# Shaping a nanobody for a helix-turn-helix protein

The target is a helix-turn-helix domain-containing protein from Thermaceae, possibly just one domain of it. Its binding site spans helical stretches and neighbouring loops, mixing hydrophobic and polar side chains.

Target sequence: MGNFRYIELSQEEDEQLRAIEQSPHMNKKVRLRSQMIRLSNQRWEMSRIAGYVGCHVRTVGAALNAWVSRKFEGLADRPQKGNRRKLHAEALQFMRDKLAEDRCWN

Starting nanobody: DVQLVESGGGLVQAGGSLGLSCAASGTIFDPNLYGWYRQAPGKQREMVATSTRSGITKYADSAKGRFTISRDNAKNTVYLQMNSLKPEDTAVYYCNYIAFDGDTFIRNYWGQGTQVTVSS

Computed backbone of the complex, before any changes:
Amino acid sequence: MGNFRYIELSQEEDEQLRAIEQSPHMNKKVRLRSQMIRLSNQRWEMSRIAGYVGCHVRTVGAALNAWVSRKFEGLADRPQKGNRRKLHAEALQFMRDKLAEDRCWN
Amino acid sequence: DVQLVESGGGLVQAGGSLGLSCAASGTIFDPNLYGWYRQAPGKQREMVATSTRSGITKYADSAKGRFTISRDNAKNTVYLQMNSLKPEDTAVYYCNYIAFDGDTFIRNYWGQGTQVTVSS
Repeated sequence: MGNFRYIELSQEEDEQLRAIEQSPHMNKKVRLRSQMIRLSNQRWEMSRIAGYVGCHVRTVGAALNAWVSRKFEGLADRPQKGNRRKLHAEALQFMRDKLAEDRCWN
Repeated sequence: DVQLVESGGGLVQAGGSLGLSCAASGTIFDPNLYGWYRQAPGKQREMVATSTRSGITKYADSAKGRFTISRDNAKNTVYLQMNSLKPEDTAVYYCNYIAFDGDTFIRNYWGQGTQVTVSS
């Protein structure tokens, strides 16, 4: 997971995430991830966040880790990037991740 | 590569008005959220006004009724009209754009800021 217990946000980051969360034009996944991050900043543990937003704890953990690693870029799904990835095992894991997507995104 | 350039700042007497502009240069995504933030000496940067692509706005309590955020889509420019200015509005004002390319990438752009000074 990461080397953090809770996310810490600057006031401007918190306000930007709040505005994203409350924007009905924004992708639902982006809005929910913004909410998870802001709840962690308010000292909610991941299990409490998961229960509140209706997602699995693993999904919350992934969102918080993505924020730690990539900040705002972590709010979106990872793009299909540059170099050809190593073939069979990575492709299978990608497909498993797609099939296991959390229903809270619906 | 995108740059945001603020303009319109300056010195104004209390009770006066200023219009700020934030022009985006280069090719950019249509922003999902845009706004104005300000930072006074010794303070953290704070939100002044924000708007979504669909026009949902929010203002800081200190700005409500005096400031108006708007956008000219054709010019890729965001504005902040500031009326009834007070010395406590003195700050560097920054524009901010948040955009994403579908659901795969989010970009957070900041301008370099424009100084607004309100004298009593």

All structures and binding outcomes here come from computation, and none has been measured. Numbering runs sequentially along each chain, without an antibody scheme. Every swap is in the binder, and each mutant is compared with the baseline, the best design so far.

## CDR3 and its CDR1 neighbour

If we make F100L and I106F, do we lose affinity? Yes, predicted affinity falls sharply. In the baseline, CDR3's Phe100 rests on the target's Met26 and Asn27, and Ile106 on its Phe72 and Leu75. The mutant has no reliable pose, so crowding by the new ring at 106 is only a guess.

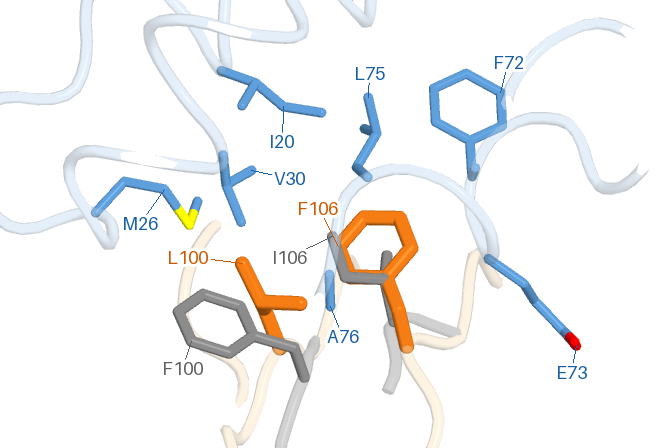
I106F and F100L near the target's Met26, Phe72 and Leu75, with old side chains gray, new ones orange and target residues blue. These views use one predicted model apiece and draw its polar contacts as dashes; a bond that most other predictions lack is treated as absent in the text.

How would binding shift if the binder took on N96V and F105M? It is predicted to weaken greatly, and the model cannot place the mutant confidently. The binder's Asn96 hydrogen-bonds to the target's Gln16, and Phe105 lies against the target's Glu73. Valine's side chain cannot make that bond, which may explain part of the loss.

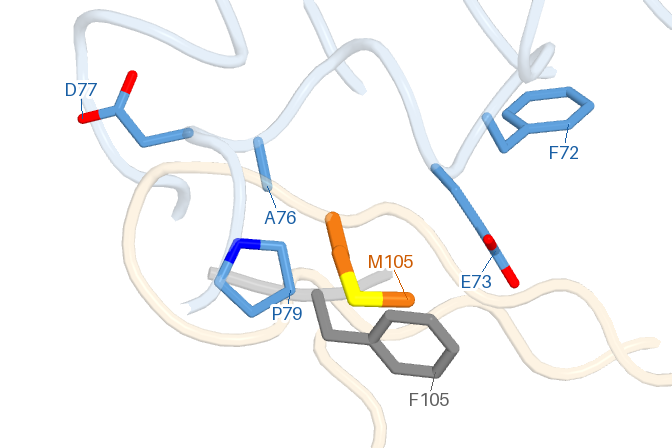
F105M, overlaid on the earlier pose, near the target's Phe72, Glu73 and Pro79.

Suppose someone swapped in D103G and N108S. Would that be an upgrade? No, a predicted downgrade, with an uncertain pose. The binder's Asp103 pairs backbone to backbone with the target's Asp77, despite their like charges. Asn108 hydrogen-bonds to the target's Gln16 and touches its Phe72. Glycine removes the repulsion but may loosen the loop, while serine may be too short.

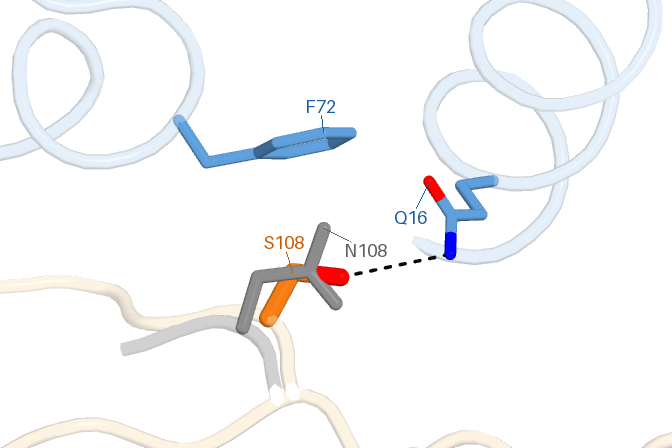
N108S beside the target's Gln16 and Phe72.

Do L33I and I98W cost us affinity? Yes, computed affinity drops. CDR1's Leu33 sits on the target's Ala19, and CDR3's Ile98 on its Gln16 and Ile20. No dependable pose emerges, but different branching or a bulky indole could disturb this close fit against the helix.

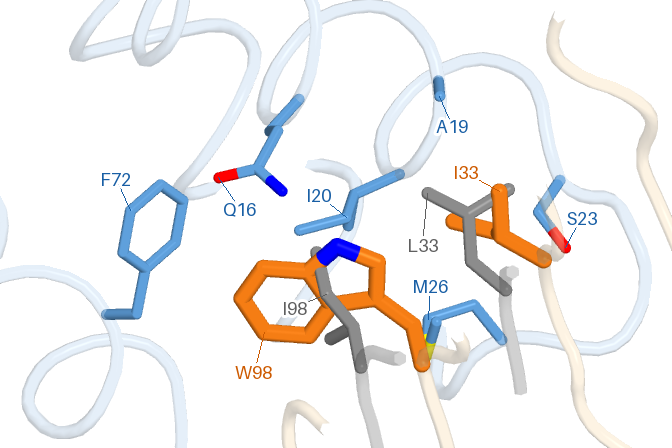
L33I and I98W near the target's Gln16, Ala19 and Ile20.

What would L33E and I106V do to binding? The model expects much weaker binding and finds no convincing pose. Glutamate brings charge to where Leu33 meets the target's nonpolar Ala19, and valine trims the side chain facing its Phe72 and Leu75. Burying charge is costly, though the two effects cannot be separated here.

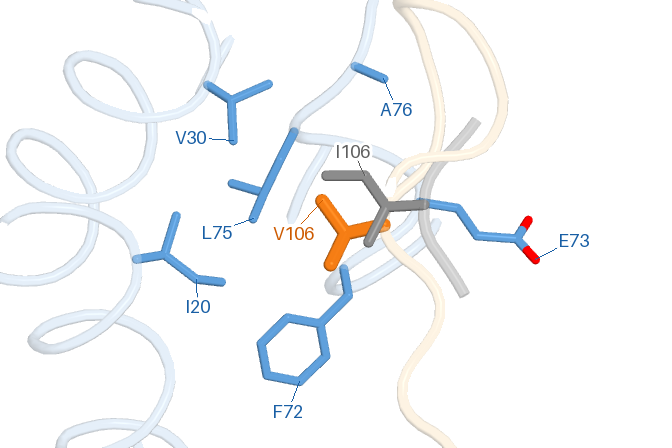
I106V, overlaid on the earlier pose, near the target's Val30, Phe72 and Leu75.

## The target's His25 to Asn27 loop

Would swapping in R53M and F100Q be an upgrade? Yes, a large predicted upgrade, and both swaps enter the baseline. CDR2's residue 53 only grazes the target's His25, before and after. Where Phe100 lay on the target's Met26 and Asn27, Gln100 nestles against Asn27 and hydrogen-bonds to its backbone. The binder's Asp103 also no longer sits close to the target's like-charged Asp77. An amide plausibly suits this loop's available backbone, although neither swap is tested alone.

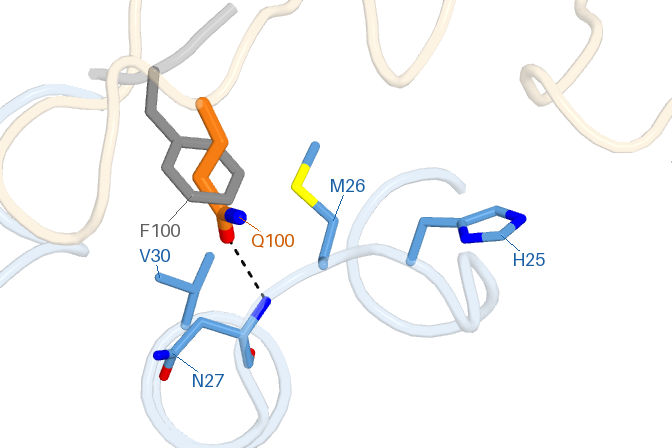
F100Q beside the target's Met26 and Asn27.

If we make N32F, M53S and N96L, does affinity suffer? Yes, heavily in the prediction, and the pose is unresolved. The binder's Asn32, against the target's Met26, becomes much bulkier, while Met53, at the fringe of its His25, shrinks. Leucine at 96, like valine, cannot keep the hydrogen bond to the target's Gln16, a possible common cause.

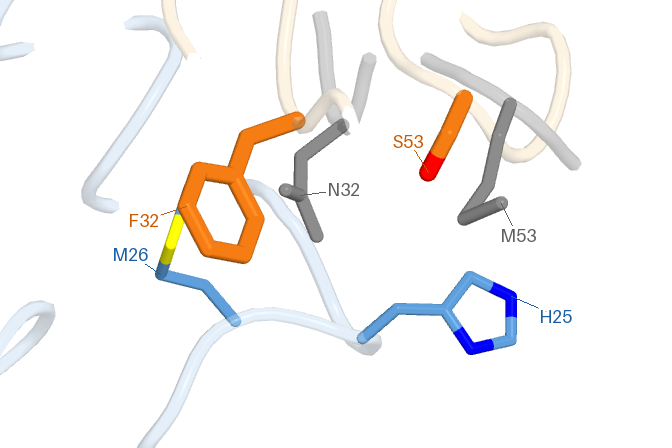
N32F and M53S near the target's His25 and Met26.

## Across CDR2 and CDR3

How would binding respond to K58Q and I106G? It is expected to weaken greatly. CDR2's Lys58 lies near the target's Arg18, another positive charge, whereas Gln58 hydrogen-bonds to the target's Gln22. That looks helpful, but Ile106 covers the target's Val30 and Phe72, and glycine only skims its Phe72 and Glu73. The binder's Thr104 also leaves the target's Pro79. Lost hydrophobic packing probably outweighs the new bond.

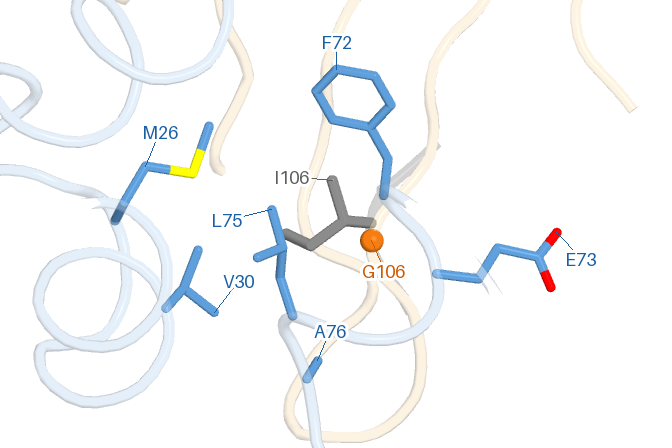
I106G near the target's Val30, Phe72 and Glu73.

Suppose the binder carried F105S and N108Q. Is that an upgrade? No, a steep computed downgrade. The binder's Gln108 keeps asparagine's hydrogen bond to the target's Gln16 and its contact with Phe72. Phe105, however, now rests on the target's Pro79, and serine merely brushes its Ala76. Aromatic rings stack well on proline, so that loss is the likelier cause, though the binder's Ile56 also slips off the target's Pro24.

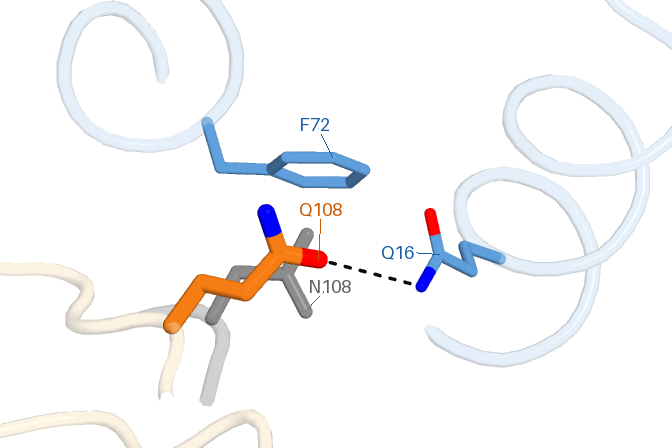
N108Q beside the target's Gln16 and Phe72.

Do we lose affinity with T52W, T104R and N108V? Yes, modelled affinity falls a long way. The binder's Trp52 extends threonine's contact with the target's Ser23 to His25 and Met26. But Arg104 gives up threonine's packing on the target's Pro79, and Val108 keeps the target's Phe72 while losing the bond to Gln16. Leu33 also lifts off the target's Ala19. New contacts around its His25 apparently cannot repay these losses.

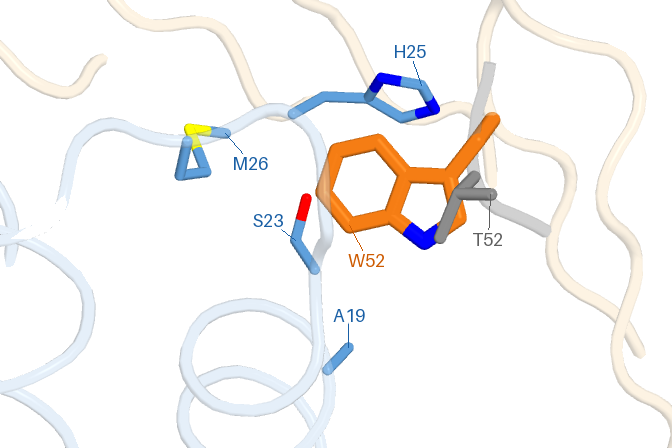
T52W near the target's Ser23, His25 and Met26.

Which way would I56Y and Q100L move binding? It would probably weaken a great deal, and no trustworthy pose appears. Tyrosine enlarges CDR2's Ile56, which leans on the target's Pro24. Leucine cannot reproduce Gln100's hydrogen bond to the backbone of the target's Asn27, consistent with a preference for an amide there.

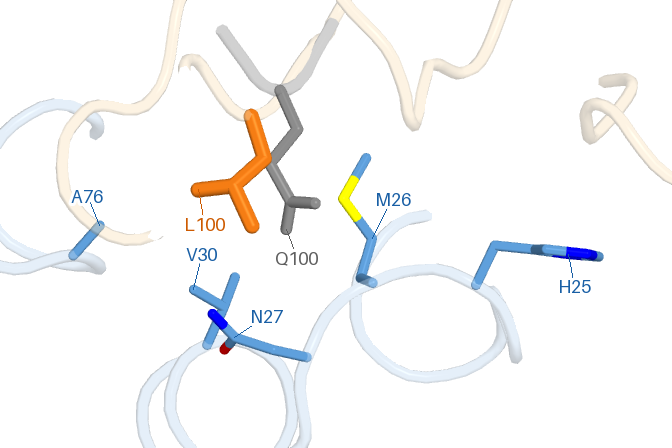
Q100L beside the target's Met26 and Asn27.

Would I56R, I98L and N108S together make an upgrade? No, a major predicted downgrade, with the placement in doubt. Arginine replaces the binder's contact with the target's Pro24, leucine reshapes the one with its Gln16 and Ile20, and serine shortens a hydrogen-bond partner of Gln16. Disturbing two neighbours of that glutamine at once may be the problem.

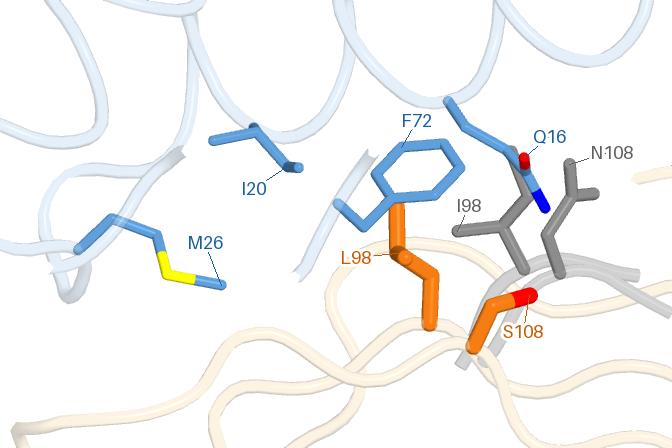
I98L and N108S near the target's Gln16, Ile20 and Phe72.

## The target's Ala19 helix and its flanks

If we make L33R and T104I, is affinity lost? Yes, much of it, according to the model, which settles on no clear pose. The binder's Leu33 covers the target's Ala19 and Ile20, and Thr104 touches its Pro79. Isoleucine removes a hydroxyl, while arginine, like glutamate earlier, brings charge to a patch that seems to prefer hydrocarbon.

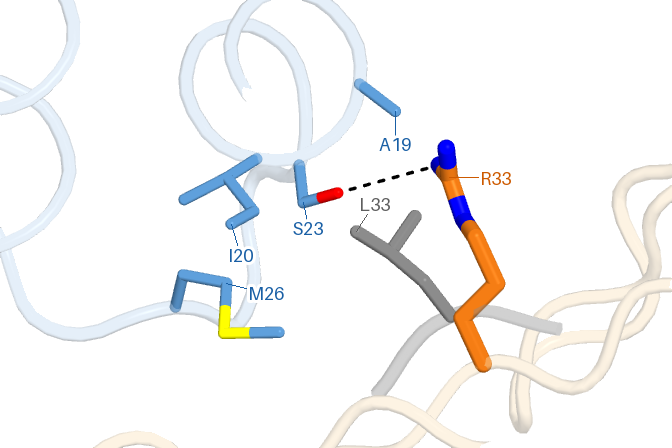
L33R near the target's Ala19 and Ile20.

How would binding change with I98P and D103W? It is predicted to be far weaker, with no secure pose. Proline may bend CDR3 where Ile98 meets the target's Gln16 and Ile20. Asp103 has only glancing contact with the target's Asn27, Ala76 and Asp77, so its contacts say little about tryptophan's effect.

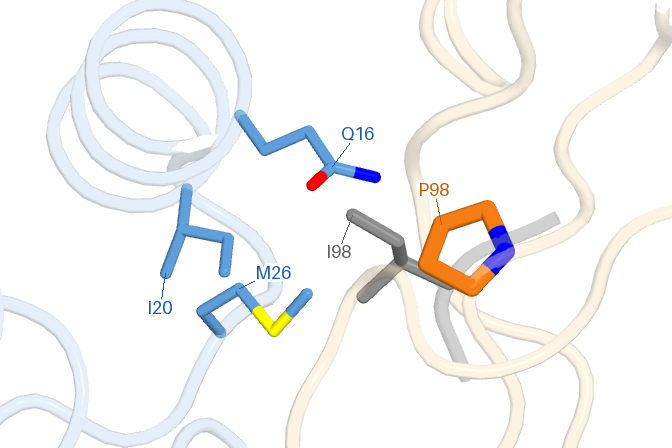
I98P, overlaid on the earlier pose, near the target's Gln16 and Ile20.

Suppose someone swapped in S54N and I106V. Would binding be upgraded? Yes, a predicted upgrade, and both join the baseline. CDR2's Ser54 hardly reaches the target's Pro24 and His25, whereas asparagine settles on His25. Ile106 contacts the target's Val30 and Phe72, and valine its Met26, Val30 and Leu75, while Ile56 leaves the target's Pro24. Valine evidently can fit, which casts suspicion on L33E in the earlier pairing, although that baseline differs.

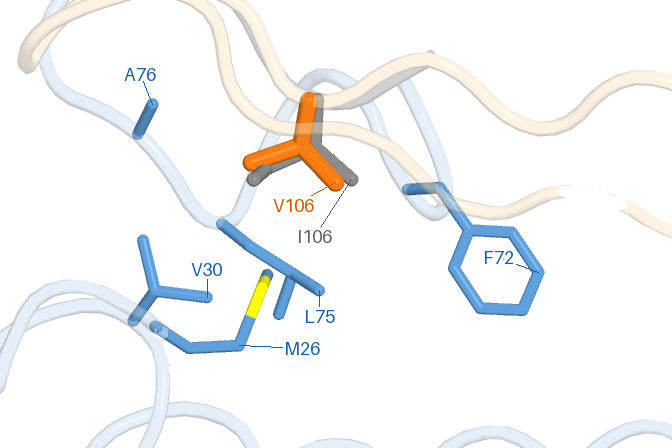
I106V among the target's Met26, Val30 and Leu75.

Do L33D, N96G and R107T lower affinity? Yes, the computed fall is severe and the pose indeterminate. The swaps put charge against the target's Ala19, Ile20 and Ser23, remove Asn96's hydrogen bond to its Gln16, and remove CDR3 Arg107's salt bridge with its Glu73. Any of these could contribute.

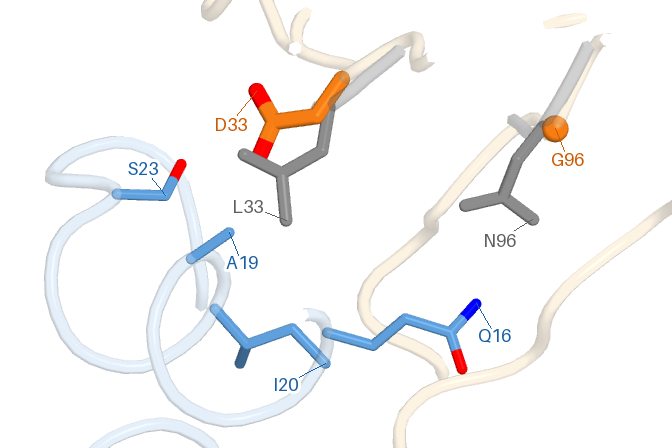
L33D and N96G, overlaid on the earlier pose, near the target's Gln16, Ala19 and Ile20.

How would binding shift if the binder took on T52D, I56K and K58L? It is predicted to strengthen, and all three swaps are kept. Lys58 forms a salt bridge with the target's Glu15 but crowds its positive Arg18, and leucine instead lies on its Ala19 and Gln22. Lys56 hydrogen-bonds to that Gln22's backbone, where isoleucine had no steady contact. Asp52 loosens threonine's contact with the target's Ser23, and the binder's Pro31 gains the target's His25 and Met26 as Asn32 leaves Met26. Less repulsion and a new bond plausibly outweigh the lost bridge.

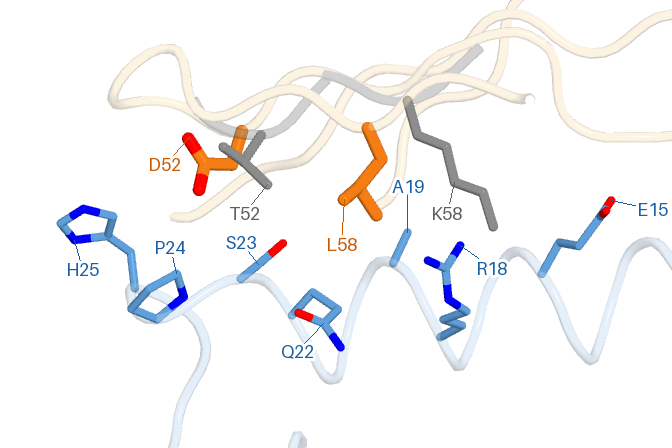
K58L and T52D near the target's Arg18, Ala19, Gln22 and Ser23.

## What this target wants

The best design carries T52D, R53M, S54N, I56K, K58L, F100Q and I106V. Its predicted binding is far better than the starting nanobody's, and its modelled interface is confident.

Final sequence: DVQLVESGGGLVQAGGSLGLSCAASGTIFDPNLYGWYRQAPGKQREMVATSDMNGKTLYADSAKGRFTISRDNAKNTVYLQMNSLKPEDTAVYYCNYIAQDGDTFVRNYWGQGTQVTVSS

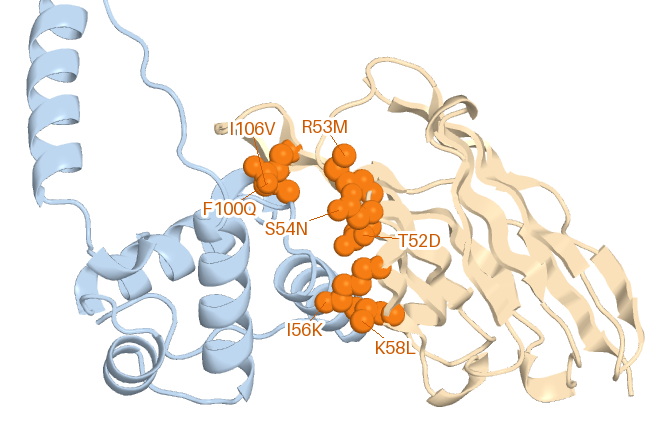
The final complex, with the target pale blue, the binder pale orange and side chains that differ from the start as orange spheres.

The predictions favor aliphatic side chains over the target's hydrophobic patches: the binder's Leu33 and Ile98 around Ala19 and Ile20, Leu58 on Ala19 and Gln22, and Val106 on Val30, Phe72 and Leu75. They also favor keeping the binder's Thr104 and aromatic Phe105 on the target's Pro79.

Among polar contacts, they favor binder amides at 96 and 108 for the target's Gln16, glutamine at 100 for its Asn27 backbone, and lysine at 56 for its Gln22 backbone. The binder's Arg107 and framework Arg45 form salt bridges with the target's Glu73 and Glu12, respectively.

The predictions disfavor charge at binder position 33, replacing Ile98, losing the amides around the target's Gln16, and cutting 105 to serine or 106 to glycine. Since every mutant combines swaps, these preferences remain inferences.